The target is a gamma carbonic anhydrase family protein from Oscillospiraceae. The site considered here is a surface of short strands and the loops that join them, with a mix of nonpolar, polar and charged side chains.

Target sequence: MKKPSIASSVFLAQGAQIVGDVTIGEHSSVWYNAVLRGDCAPIVVGRDTNIQDAAVLHCSQKAPTIVGDGVTVGHTAILHSCTVGNHSLIGMGAIVLDQAVIGKECLIGAGALVTPRTVIPDGSLVVGSPAKVKRTLTQEEKEQLRENALEYLALSQKAMQEN

The starting design is an 80-residue minibinder: SSARQRRLRRAILRALLRRIRSDRKFQRLSRRKKRRVKRLARMAIDRYDRYPDDDDDDYEYDDEDEEYVERLADILVDVA

This is the structural model for those sequences.
Amino acid sequence: MKKPSIASSVFLAQGAQIVGDVTIGEHSSVWYNAVLRGDCAPIVVGRDTNIQDAAVLHCSQKAPTIVGDGVTVGHTAILHSCTVGNHSLIGMGAIVLDQAVIGKECLIGAGALVTPRTVIPDGSLVVGSPAKVKRTLTQEEKEQLRENALEYLALSQKAMQEN
Amino acid sequence: SSARQRRLRRAILRALLRRIRSDRKFQRLSRRKKRRVKRLARMAIDRYDRYPDDDDDDYEYDDEDEEYVERLADILVDVA
């Protein structure tokens, strides 16, 4: 089983479990009790991405999970063999399933269930179980997604200094 | 049928790799990173399933497949 490749600037909170073929880019953070298990296929996490408390990234056999740059993966979210574009926010408790592709600058609402093979266009607000595109985000809302990720970057840097 | 699924996967993979190779960010990647992007693309498509009606033998690559390819290509190049 491959060992994780984690950039030195990444914050790893206590209880974070990172197993197997996992790549995490610079300035990303993995928060308390999150699980990234790359034992069935690779898990790729870009830079400036925050994987919040108790979130789970896993894979079906040979079906990778891919998360871009500046992404927020909310508390207890589950990403399973899906692809998430840059600067998107996955709401707390959301579930994104195999072969789903979420575009750039999307907001996936809390508790949403993104069913297998769903393709979400860039800039979408997505809600519900099963999830549906509700509308396009405004430019201000897209900026808020980026600001939220930057806030987590700052929090992670502060957390690293306290240890 | 499995033959139809394999044909669809091949068509999607060809379109995906073509779009990846034409991307300027991809062209500037190291040889190692280029190989990783292509490997991830092949893996993503290997498990790609589309389940039309059983009698949809005429189904071919369409606009939904193109949207999938476009989104996936962008993400793969960005995360390498």

All structures and binding outcomes here come from computation, and none has been measured. Each mutant is built on the template, meaning the best design up to that point, and is compared with it. Substitutions are always in the binder. The starting design is the first template, and it cannot be placed on the target with any confidence.

The first mutant is A44→E + R50→E, in the binder's third helix and the loop after it. Neither original residue has a known partner on the target. Predicted binding worsens with the pair, and the mutant is no more reliably docked than the template. Adding acidic groups while removing a basic one shifts the charge considerably, but there are no contacts to explain the loss or assign it to either position. Both substitutions are dropped.

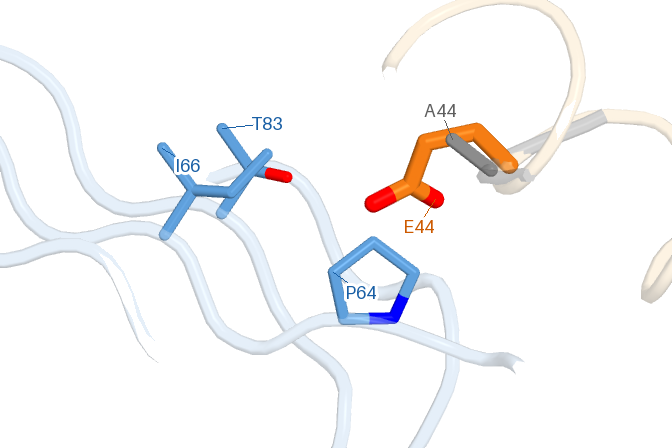
A44→E near target P64, I66 and T83, with the old side chain in gray, the new one in orange and target residues in blue, as in every close-up. The close-ups each come from a single predicted structure, whose polar contacts are dashed; the discussion ignores those that don't recur across predictions.

R47→G removes a long, charged side chain from helix 3, where its contacts are undetermined. The binder is expected to bind about as tightly as before, and its placement stays uncertain. A neutral result in an undocked design says little about what a residue could do in a settled interface. R47 stays.

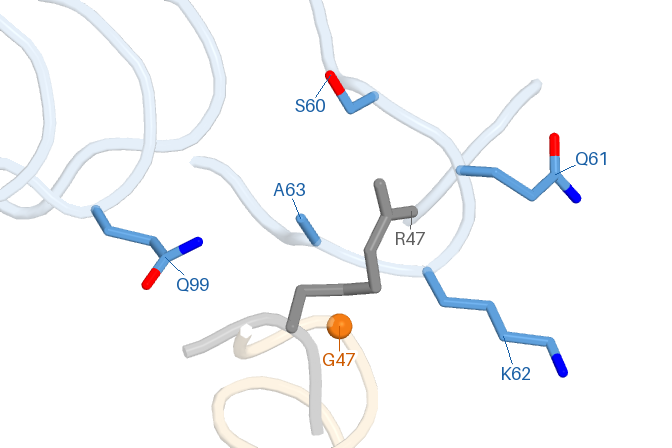
R47→G with target S60, Q61, K62, A63 and Q99.

R39→H replaces another helix 3 arginine of unknown contacts with a shorter, mostly uncharged ring. The change is predicted to be affinity-neutral. No dependable binding mode appears, and the template is unchanged.

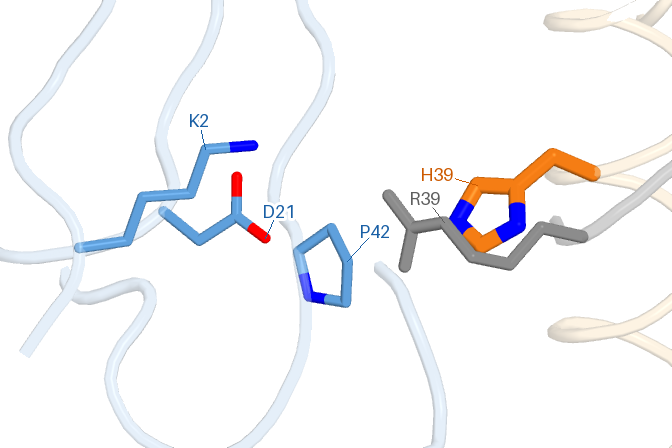
R39→H with target K2, D21 and P42.

L40→M + D78→P alters helices 3 and 4 together, at positions with no established partners. With both included, the binder is predicted to underperform the template, and it still lacks a credible docking. Proline has no backbone NH to donate and tends to disrupt helices, which makes D78→P a reasonable suspect, though the methionine cannot be cleared. Neither is kept.

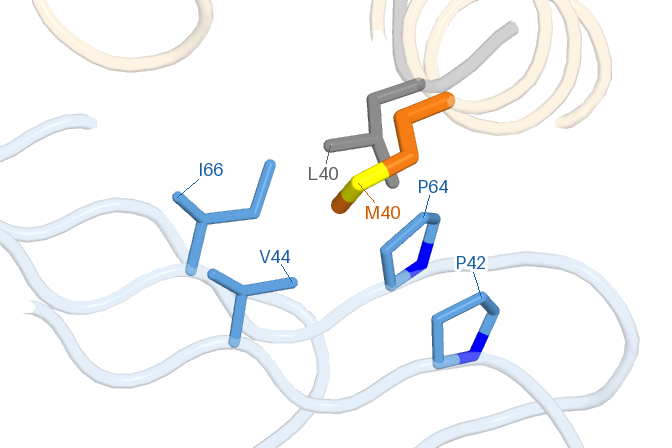
L40→M with target P42, V44, P64 and I66.

A44→Q + D49→Q puts neutral amides in helix 3 and the following loop, again where the original contacts are unknown. This mutant is expected to show binding on par with the template. Its position on the target is unresolved, so no interaction can be assigned to either glutamine, and the pair is set aside.

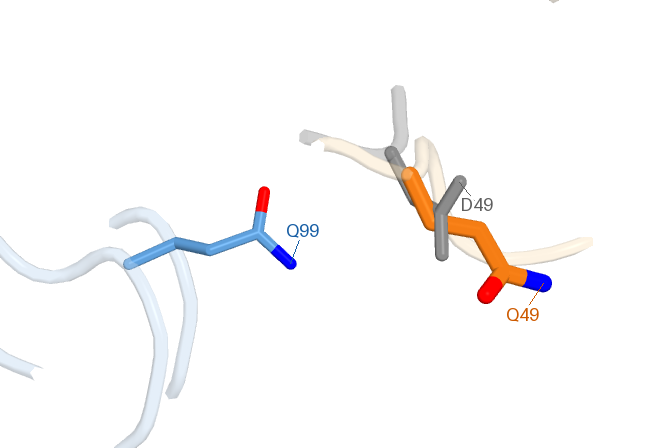
D49→Q with target Q99.

L76→V shortens a nonpolar side chain in helix 4 that has no identified target neighbor. Modelled binding holds. The smaller, branched residue does nothing evident to settle the complex, and L76 is retained.

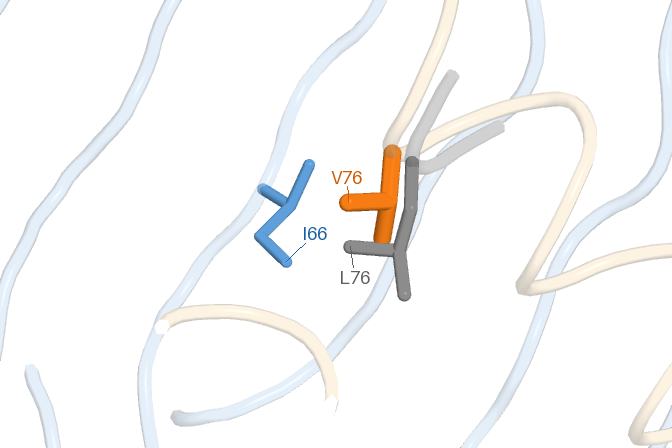
L76→V with target I66.

Y51→E trades an aromatic loop residue, its contacts likewise undefined, for an acid. The binder is expected to bind roughly as tightly as the template. The docking remains unreliable, and the starting design continues as the template.

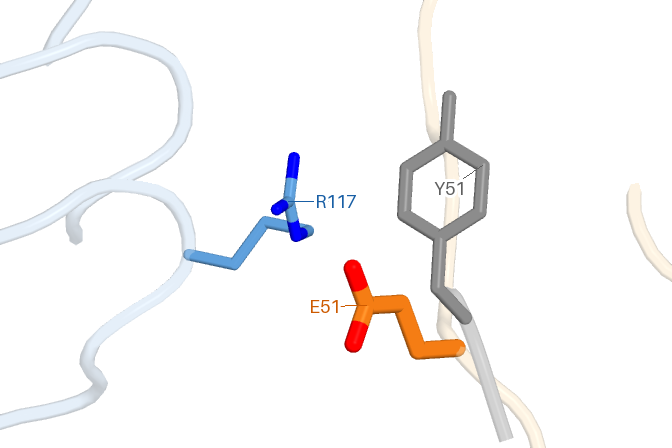
Y51→E with target R117.

Y68→R replaces a tyrosine in helix 4, also without a known partner, with a flexible, positively charged side chain. This is predicted to be a strongly affinity-enhancing change, and the binder now takes up a defined position. R68 hydrogen-bonds to the backbone of target Q99 and R117 and rests against target V101 and V119. The likely reason is that arginine suits both features of this spot: its guanidinium group can donate to several backbone carbonyls at once, while its aliphatic stem covers the valines. Tyrosine, with a rigid ring and a single hydroxyl, cannot bridge in the same way. This mutant becomes the template.

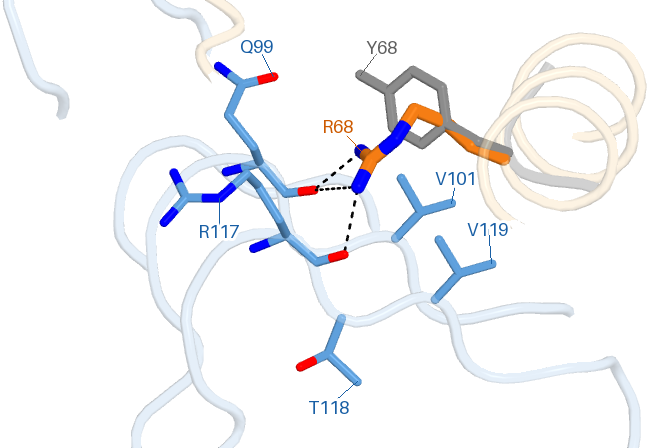
Y68→R with target Q99, V101, R117, T118 and V119.

A44→I + R50→P changes two residues at the fringe of contact. Binder A44 only grazes target P64 and Q99, and binder R50 has a glancing contact with target R117. With this pair, the binder is predicted to outbind the template. I44 lies against target P64, and its backbone hydrogen-bonds to target Q99, while P50 has no lasting contact with the target.

More of helix 3 engages as well: binder R36 hydrogen-bonds to target T23, L40 meets target P64, and M43 meets target K62. Binder R47 no longer holds its charge close to that of K62. In exchange, binder Y51 leaves target R117, and binder D78 loses a salt bridge to target K104. The larger side chain at 44 plausibly seats the helix better, while proline may stiffen the loop and removes a positive charge near R117. Because the substitutions arrive together, neither can take the credit alone. Both are carried into the new template.

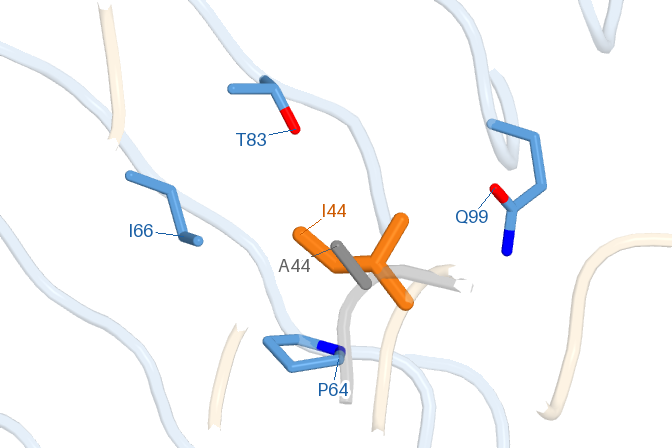
A44→I with target P64, I66, T83 and Q99.

I44→L moves the branch point of the side chain that sits on target P64, at the residue whose backbone bonds to target Q99. The mutant is predicted to show weaker binding than the template. L44 touches target P64 and also reaches I66, but the backbone hydrogen bond is gone. Binder R47 loses its bond to the backbone of target Q61 and again comes close to the like-charged K62. Binder R68 shifts its packing from target R117 to V101, and R36 gains packing against target T23. Leucine's shape appears to nudge the helix, so that extra nonpolar contact comes at the cost of polar bonds. I44 stays.

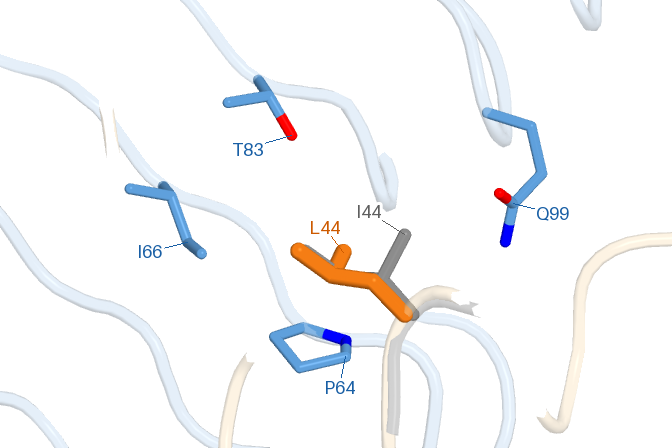
I44→L with target P64, I66, T83 and Q99.

I44→V keeps the beta branch but trims a carbon from the same residue, which contacts target P64 and Q99 in the template. Computed binding worsens. V44 still touches P64, yet the backbone bond to Q99 disappears, as does the bond from binder R47 to target Q61. Leucine and valine give up the same bonds, which suggests that isoleucine's length and branching together hold helix 3 where these can form. The template keeps its isoleucine.

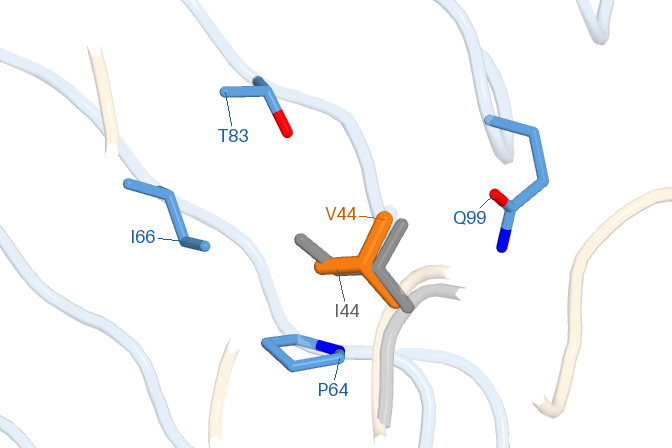
I44→V with target P64, I66, T83 and Q99.

Y48→F removes the hydroxyl from a loop residue that lies against target Q99 and R117. The binder is expected to bind essentially as tightly as the template. F48 keeps the same neighbors, so the ring probably supplies the contact and the hydroxyl adds little. With no clear gain, Y48 is retained.

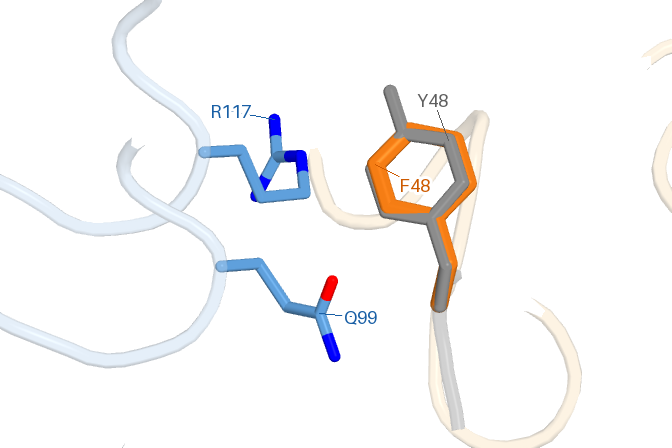
Y48→F with target Q99 and R117.

D49→N neutralizes a loop residue that just brushes target R117. The prediction is an affinity-neutral change. N49 makes the same marginal contact, which suggests that the aspartate's charge gains little from the nearby arginine. The substitution is not carried forward.

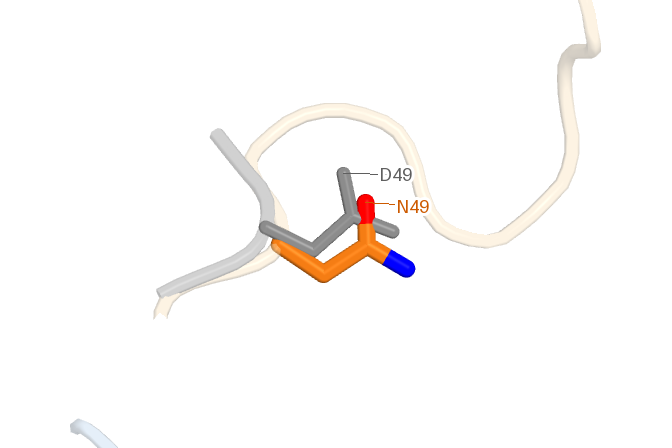
D49→N, with no target residue close enough to be drawn.

L72→R places a charged side chain in helix 4, where the leucine rests on target T83 and V101. With this substitution, the binder is predicted to fall far short of the template. R72 hydrogen-bonds to target Q99, including its backbone, and still touches V101, but it leaves T83. Binder R68 now sits close to the like charge of target R117. Elsewhere, binder L40 gains contact with target P42, L76 reaches target I66, and D74 moves away from the acidic target D122, but these changes evidently do not compensate.

The probable cost is the loss of a compact nonpolar fit, along with positive charge crowded near R68 and target R117. Arginine reaches the Q99 backbone from both 68 and 72, with opposite predicted results, so a new hydrogen bond has to be weighed against what it displaces. L72 stays.

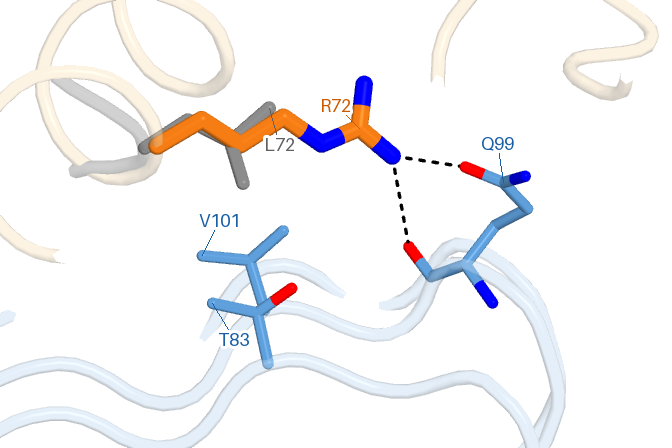
L72→R with target T83, Q99 and V101.

M43→W + V79→A enlarges one nonpolar side chain and shrinks another. Binder M43, in helix 3, lies across target P42, K62 and P64, and binder V79, in helix 4, covers target V44 and I66. This mutant is expected to show much weaker binding than the template. W43 contacts target A41, P42 and P64 but not K62, and A79 retains only a faint touch on I66. The binder also loses the R36 hydrogen bond to target T23, the L40 contact with target I66 and the R47 contact with target A63. The bulky indole may displace helix 3, and alanine may leave the nonpolar strand surface uncovered, but their shares of the loss cannot be separated. Both are dropped.

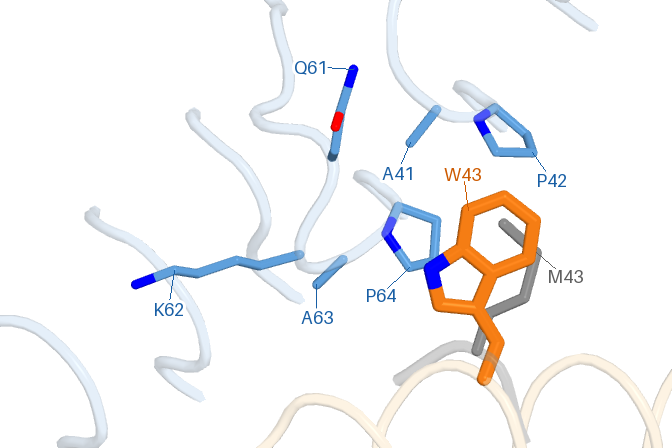
M43→W with target A41, P42, Q61, K62, A63 and P64.

The best design overall is the start with A44→I + R50→P + Y68→R. It is predicted to bind far better than the starting design, through a confidently modelled interface.

Final sequence: SSARQRRLRRAILRALLRRIRSDRKFQRLSRRKKRRVKRLARMIIDRYDPYPDDDDDDYEYDDEDEERVERLADILVDVA

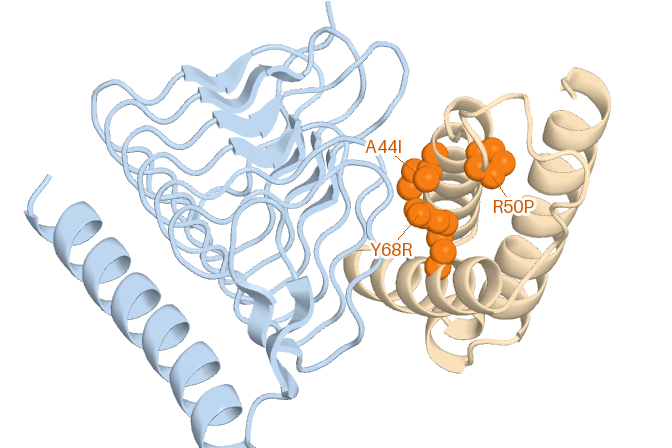
The whole final complex, with the target in pale blue, the binder in pale orange and the side chains that differ from the start as orange spheres.

For this target, the predictions favor a nonpolar center held between helices 3 and 4, with hydrogen bonds to exposed loop backbone beside it. The best-supported choice is arginine at binder position 68, which reaches the backbone of target Q99 and R117 and lies along V119. Position 72 favors leucine over arginine against target T83 and V101. Position 44 favors isoleucine on target P64, preserving the modelled bonds from its own backbone to Q99 and from binder R47 to the Q61 backbone.

Binder L40, M43, I75 and V79 complete the nonpolar cover over target P42, V44, P64, I66 and T83 to G85. At the edges, binder R36 bonds to target T23, D78 bonds to N86, and R71 forms a salt bridge with D122. These roles rest on the modelled structure, since none is tested alone in the docked binder. In the loop, either tyrosine or phenylalanine serves at 48, and either aspartate or asparagine at 49. Proline at 50 is supported only in combination with I44.

The predictions argue against arginine at 72, leucine or valine at 44, and tryptophan at 43 combined with alanine at 79. Like charges brought together, such as binder R47 near target K62 or binder R68 near target R117, also accompany weaker predicted binding. One such pairing remains in the final design, between binder D74 and target D122, and the effect of substituting D74 is untested.